# Minibinder design against a Fusobacteriaceae DapH/DapD/GlmU-related protein

Target sequence: MGEVHCDYGYNIKLGENFYSNHNLIILDGAEVIFGDNVFIAPNCCISTAGHPIDVEKRNKGLEYAYPIKIGNNVWIGANVTILPGVTIGDNTVIGAGSVVNRDIPSGVVAVGNPCRVIKR

Starting binder: GSYYFDKASEKQIEKMIKFLKKFIEDLEEELEEGDDEMSEEDLEALEAVLEDMKEDMMDMVENNQ

Modelled complex:
Amino acid sequence: MGEVHCDYGYNIKLGENFYSNHNLIILDGAEVIFGDNVFIAPNCCISTAGHPIDVEKRNKGLEYAYPIKIGNNVWIGANVTILPGVTIGDNTVIGAGSVVNRDIPSGVVAVGNPCRVIKR
Amino acid sequence: GSYYFDKASEKQIEKMIKFLKKFIEDLEEELEEGDDEMSEEDLEALEAVLEDMKEDMMDMVENNQ
């Protein structure tokens, strides 16, 4: 299991049989929860943190954090970014290079930026 | 700050390999059976995903020799 760079660490919950490759970044300002049998390829970023799109709020330094949940039996490809508030269902593959900006259902293969289901 | 998870044992790596091989085999079977509703573009993307998964597993094995 590789090195993980995170803000806190204590907001990360792991299931059984977890593996991450090099350069995993988890910004755990809110909870990041993993199920069992999760594989993460290199250079992934899982971020609960964001800034508002509204310029006035952003210039005031406002931030938000929304929890992320990754289910059981999930394979995350290299260079994947997972955005705040996302839930990824069980038995799912996220293709390398994807930006996951919304919930992904169970039992699928999803790819792309923005991430979309290509196989159910 | 930085945080280190415990280094995986040989037994844990073998368990992960078993899981990953099963996952790949199941997807390859589904690909061979076909899906009339899958576009050519999505089929090509799925094939690329499967090749990437195989490379991911081999890289994990190499990193944990």

All structures and binding effects described here are computed, and however plausible they look, none has been measured.

## Trial 1: K15M/D42Q

Lys15, in the binder's first helix, rests against target Asn17. Asp42, in the second helix, forms a salt bridge with target Arg116 and touches Ile118.

The modelled interface deteriorates sharply, and the binder can no longer be placed reliably. Glutamine has no negative charge to pair with Arg116, which is a plausible cause, but K15M may also contribute. The starting design remains the template.

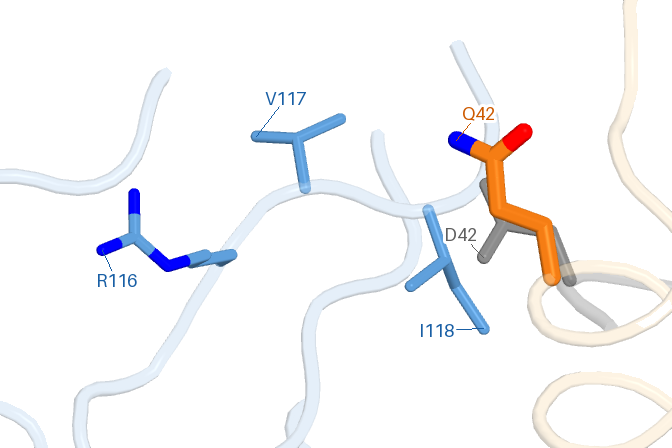
D42Q near target Arg116, Val117 and Ile118, with the old side chain in gray, the new one in orange and target residues in blue. The close-ups each come from a single predicted structure, whose polar contacts are dashed; the text follows the consensus of the predictions, so the two can differ.

## Trial 2: Y4V/D59E

Tyr4, in the binder's N-terminal loop, lies against target Glu3 and hydrogen-bonds to it. Asp59, late in the second helix, hydrogen-bonds to target Asn21.

Predicted binding is stronger, and this design becomes the template. The binder's Val4 still touches Glu3 without the hydrogen bond, while Glu59 only grazes Asn21. Binder Asn64 also loses its hydrogen bond to target Tyr19, and binder Glu30 fits less closely against Lys119. The contacts do not explain the gain, though they suggest these hydrogen bonds are dispensable.

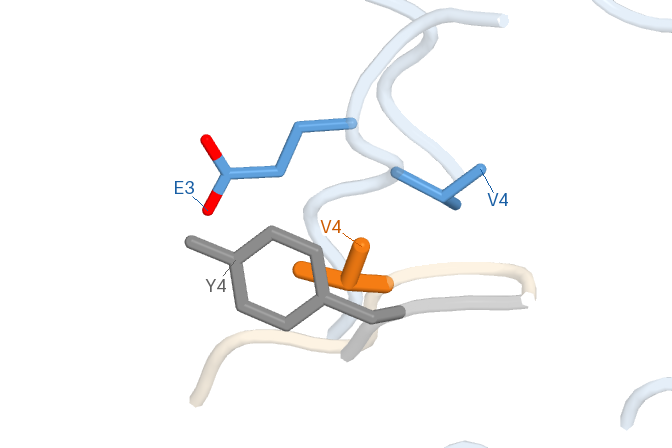
Y4V beside target Glu3 and Val4.

## Trial 3: V49M/M60W

Both changes are in the second helix, where Val49 touches target Val109 and Met60 lies across target Tyr19 and Phe39.

The calculation strongly disfavors the pair and finds no dependable binding position. Both replacements are hydrophobic but larger, so crowding at either site could keep the helix from seating against the target's strands.

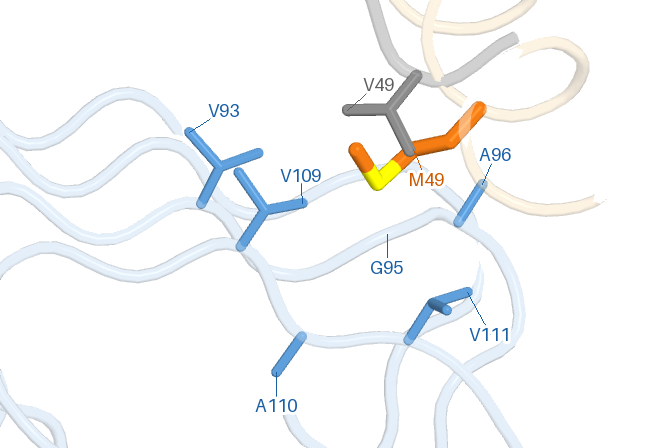
V49M with target Val93, Gly95, Ala96 and Val109 to Val111.

## Trial 4: A8G/D52F

Ala8, in the N-terminal loop, has only a glancing contact with target Met1. Asp52, in the second helix, brushes target Trp75 and Ala96.

Predicted binding is much weaker. Phe52 settles against Ala96, and Gly8 makes no lasting contact. Among several small rearrangements, binder Lys7 reaches target Met1 and binder Phe5 loses it. Glycine may loosen the loop, or the phenyl ring may disturb the helix's fit.

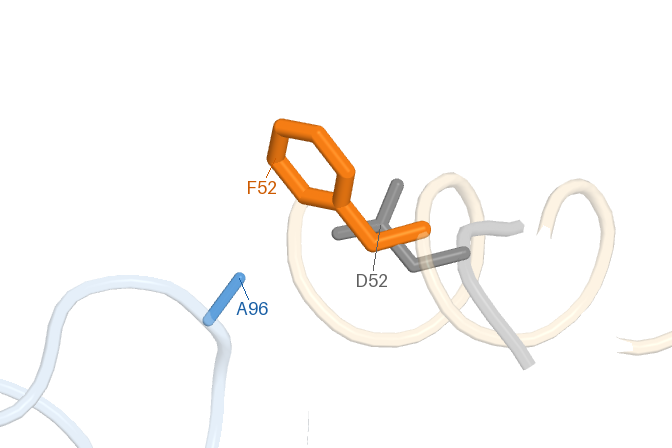
D52F beside target Ala96.

## Trial 5: F5Y/M57R

Phe5, in the N-terminal loop, sits among the hydrophobic target residues Met1, Val4 and Leu14. Met57, in the second helix, just reaches target Trp75.

The modelled interface deteriorates greatly, and the binder adopts a different pose. Tyr5 now lies against target Tyr19, and Arg57 has no consistent partner on the target. The original site may have no room or hydrogen-bonding partner for a hydroxyl, although the new charge at position 57 could also drive the move.

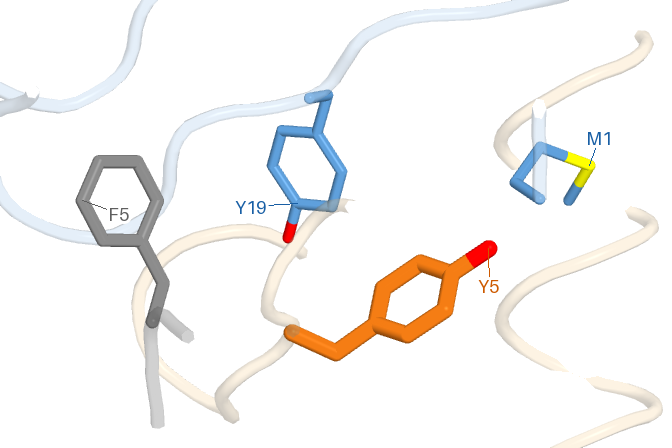
F5Y with target Met1 and Tyr19, the old binder superimposed on the new pose.

## Trial 6: F19L/D52E

Phe19, in the first helix, covers target Asn37 and Asn73. Binder Asp52 lightly touches target Trp75 and Ala96.

This pair is strongly disfavored by the calculation. Glu52 meets Ala96 and hydrogen-bonds to its backbone, but Leu19 keeps only Asn37. Binder Phe23 gains Asn73 and loses Val93. A smaller residue at 19 may let its neighbors slip out of place, though Glu52 cannot be ruled out as the cause.

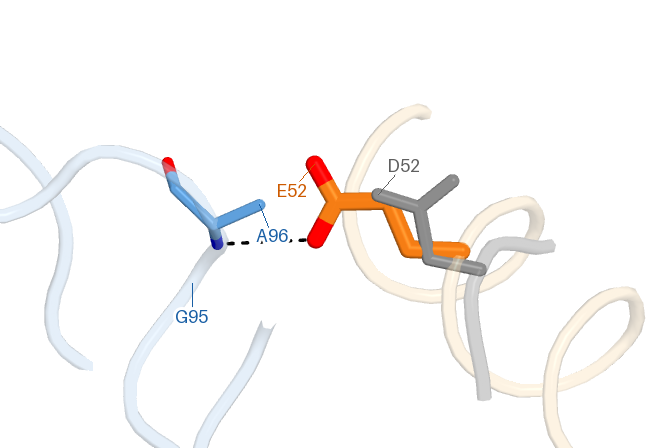
D52E beside target Gly95 and Ala96.

## Trial 7: V49I/M53R

These positions are a turn apart in the second helix. Val49 contacts target Val109, and Met53 lies on target Trp75 and Val93.

Predicted binding is far weaker, with no trustworthy pose. Arginine would bring a charge onto a hydrophobic patch, where shedding its water is costly. That makes M53R the likelier cause, although this trial does not separate the two changes.

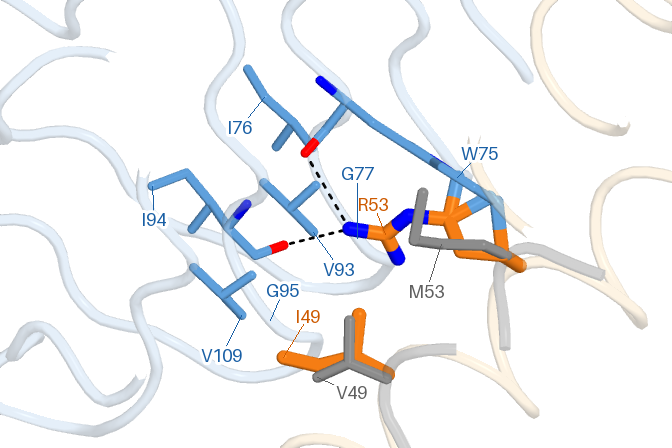
V49I/M53R among target residues including Trp75, Val93, Gly95 and Val109.

## Trial 8: M16Q/F23I

In the first helix, Met16 spans target Asn17, Tyr19 and Phe39, while Phe23 touches target Trp75, Asn91 and Val93.

The modelled interface deteriorates. Gln16 keeps methionine's partners and adds hydrogen bonds to the backbone of Asn17 and Val38, but Ile23 reaches only Trp75. Binder Gly1 and Ser2 also lose their hydrogen bonds to target Cys6 and His5. The new polar bonds probably do not repay the lost hydrophobic coverage and the loosened N-terminus.

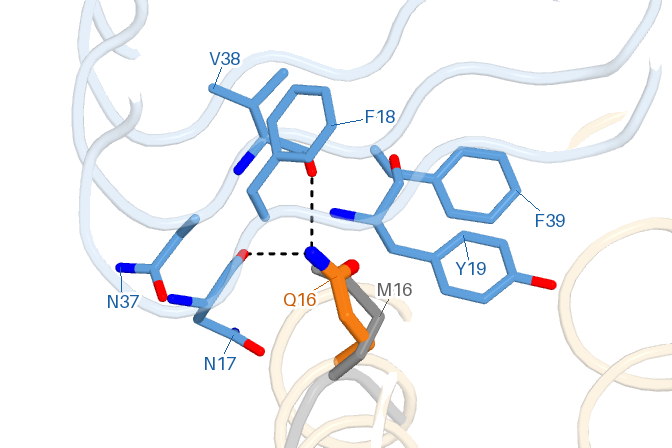
M16Q with target Asn17 to Tyr19 and Asn37 to Phe39.

## Trial 9: M16N/F19V

Binder Met16 contacts target Asn17, Tyr19 and Phe39. A turn away, Phe19 lies over target Asn37 and Asn73.

Predicted binding is much weaker. Asn16 and Val19 each touch only Phe39. At the N-terminus, binder Gly1, Ser2 and Tyr3 lose their hydrogen bonds to target Cys6, His5 and Val4. Two shorter side chains probably cannot fill this part of the interface, and the disturbance appears to spread to the loop.

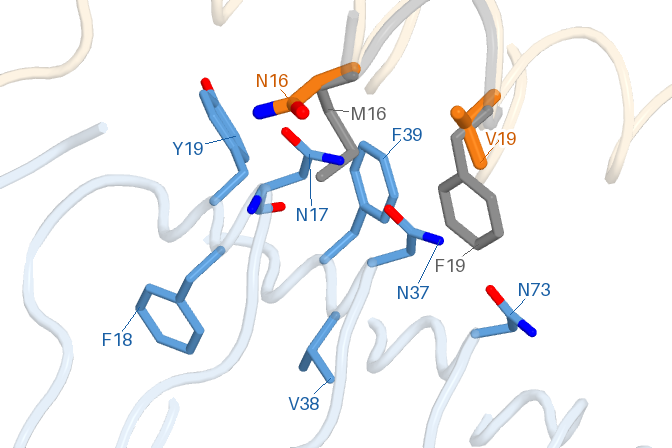
M16N/F19V with target Asn17 to Tyr19, Asn37 to Phe39, and Asn73.

## Trial 10: F5L/L20V

Binder Phe5 nestles against target Met1, Val4 and Leu14. Leu20, in the first helix, bridges target Phe39 and Trp75.

The calculation disfavors these changes. Leu5 keeps Met1 and Val4 but trades Leu14 for Phe18, and Val20 reaches only Phe39. Both side chains remain hydrophobic, so the cost probably comes from reduced size or altered shape at one or both sites.

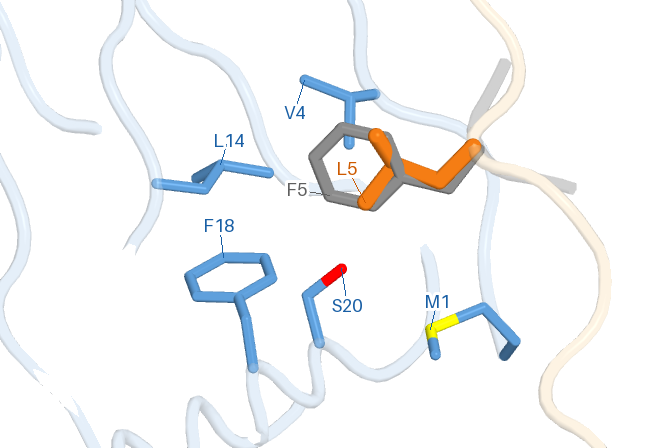
F5L among target Met1, Val4, Leu14, Phe18 and Ser20.

## Trial 11: L27A/K54A

Leu27, in the first helix, rests on target Val109 and Lys119. Lys54, in the second, has no persistent contact with the target.

The modelled interface deteriorates severely, leaving the binder's position uncertain. Alanine is too short to replace leucine's hydrophobic contacts, so L27A is the more obvious suspect. K54A could still act through the binder's own fold.

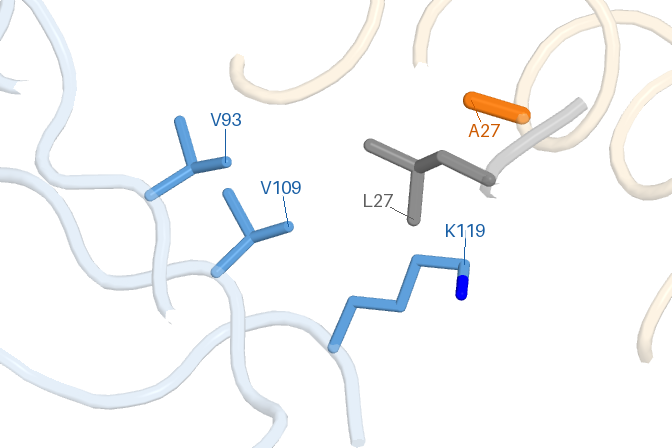
L27A near target Val93, Val109 and Lys119.

## Trial 12: F5Y/L27Y

Binder Phe5 contacts target Met1, Val4 and Leu14, and binder Leu27 contacts target Val109 and Lys119.

Predicted binding is far weaker, and the pose shifts. Tyr5 finds no stable contact, Tyr27 lies against target Ile118, and binder Lys15 and Met16 leave Asn17. As in trial 5, tyrosine at position 5 is out of the hydrophobic site. This strengthens the inference that the hydroxyl fits poorly, though the bulkier residue at 27 may share responsibility.

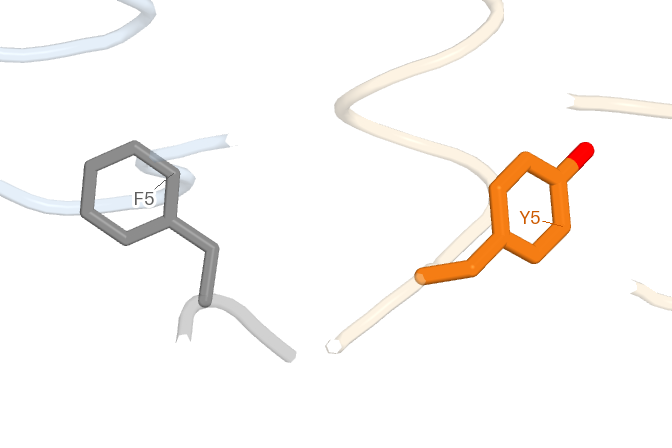
F5Y, with the old binder superimposed on the new pose and no target residue near enough to draw.

## Trial 13: S2P/V49I

Ser2, in the N-terminal loop, hydrogen-bonds to target His5. Val49, in the second helix, touches target Val109.

The modelled interface improves, and both changes join Y4V/D59E in the template. Pro2 lies against His5 in place of the hydrogen bond, and Ile49 now contacts Gly95 and Val111. Proline may stiffen the loop, while isoleucine's extra carbon may fill the space over the small glycine. Neither can be credited alone, but the presence of Ile49 here points further to Arg53 as the problem in trial 7.

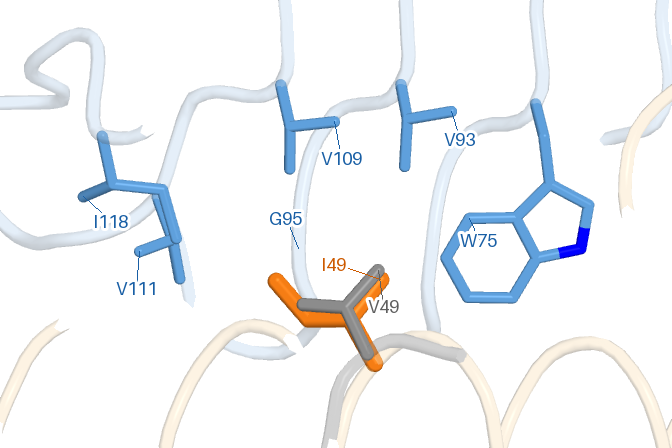
V49I among target Trp75, Val93, Gly95, Val109, Val111 and Ile118.

## Trial 14: Q12M/N63R

Gln12, in the first helix, grazes target Asn17. Asn63, at the end of the second helix, has no regular contact in the current template.

The pair is heavily disfavored by the calculation. Met12 sits against Asn17, and Arg63 hydrogen-bonds to target Asn21 and His22. However, binder Tyr3 loses its backbone hydrogen bond to target Val4, Phe5 leaves Met1, and Met16 exchanges Tyr19 for Asn37. The new peripheral contacts may come at the expense of more valuable ones.

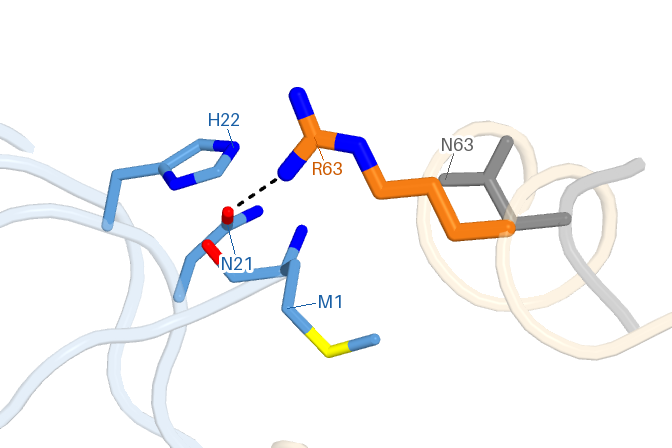
N63R with target Met1, Asn21 and His22.

## Trial 15: K7M/L46Y

Lys7, in the N-terminal loop, does not hold any contact with the target. Leu46, in the second helix, lies against target Val109 and Lys119.

Predicted binding is essentially unchanged, and the template stays as it is. Met7 skims target Met1, and Tyr46 keeps both of leucine's partners. Binder Phe23 gains Asn73 and Val74, and Ile49 gains Trp75, while target Lys119 loses its contact with Leu27 and its salt bridge with Glu30. Position 46 seems able to hold a ring, with gains and losses roughly cancelling.

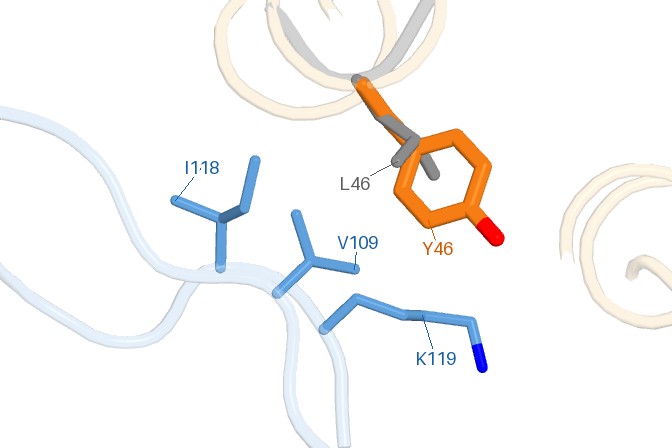
L46Y beside target Val109, Ile118 and Lys119.

## Trial 16: Q12M/E30D

Binder Gln12 makes slight contact with target Asn17. Glu30, in the first helix, forms a salt bridge with target Lys119.

Predicted binding is weaker. Asp30 keeps the salt bridge and lies close against Lys119. As in trial 14, Met12 meets Asn17 and binder Met16 gains Asn37. The contacts offer no clear explanation: the shorter acid may constrain the helix, or Met12, common to both disfavored designs, may be a liability.

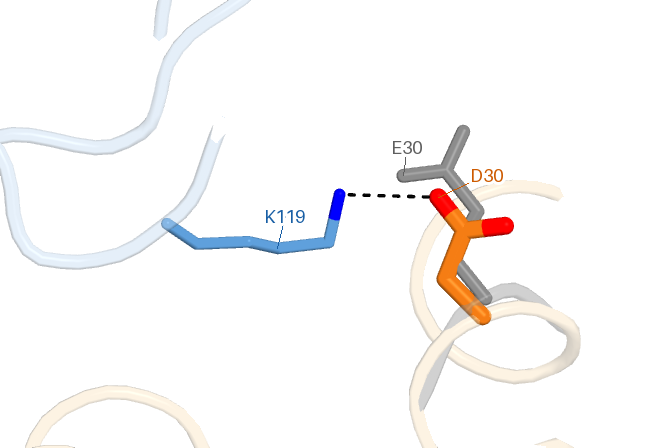
E30D beside target Lys119.

## The final design

The best design by the calculation comes from trial 13 and carries S2P/Y4V/V49I/D59E. It is favored over the starting binder, and its interface is predicted with confidence.

Final binder: GPYVFDKASEKQIEKMIKFLKKFIEDLEEELEEGDDEMSEEDLEALEAILEDMKEDMMEMVENNQ

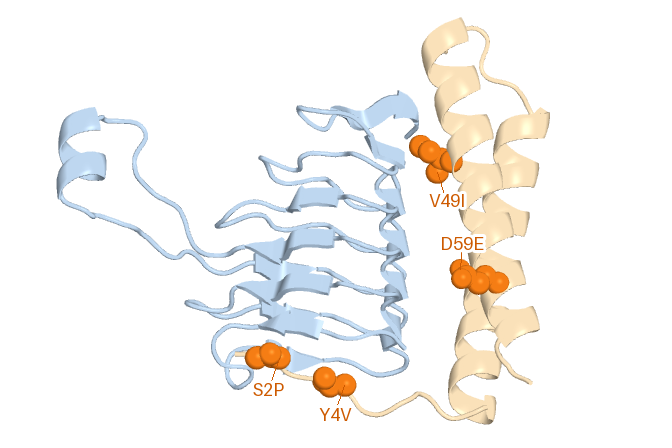
The final complex, with the target in pale blue, the binder in pale orange and the side chains that differ from the start as orange spheres.

## What this target wants from a binder

The predictions favor two helices that lay closely fitted hydrophobic side chains across the target's strands. Binder Met16, Leu20 and Met60 cover target Tyr19 and Phe39, while Phe23 and Met53 cover Trp75 and Val93, and Phe19 lies over Asn37 and Asn73. Leu27 and Leu46 meet target Val109 and Lys119, with tyrosine apparently tolerated at 46. The favored Ile49 fits over target Gly95 and Val111.

The binder's N-terminal loop adds backbone hydrogen bonds from Gly1 and Tyr3 to target Cys6 and Val4, and places Phe5 against target Met1, Val4 and Leu14. Proline at 2 and valine at 4 suit the best model, despite giving up side-chain hydrogen bonds. Three binder aspartate or glutamate residues complete the fit: Glu30 pairs with target Lys119, Asp42 pairs with Arg116, and Asp56 hydrogen-bonds to Trp75.

Because every trial pairs two changes, advice on single positions is an inference. The calculations argue against smaller side chains at 16, 19, 20, 23 and 27, tyrosine at 5, a charge at 53, and loss of the acid at 42. They also disfavor designs with longer residues at 52, Met49 together with Trp60, or methionine at 12. Added hydrogen bonds do not by themselves bring stronger predicted binding, and preserving the hydrophobic fit and the loop's backbone pairing appears to matter more.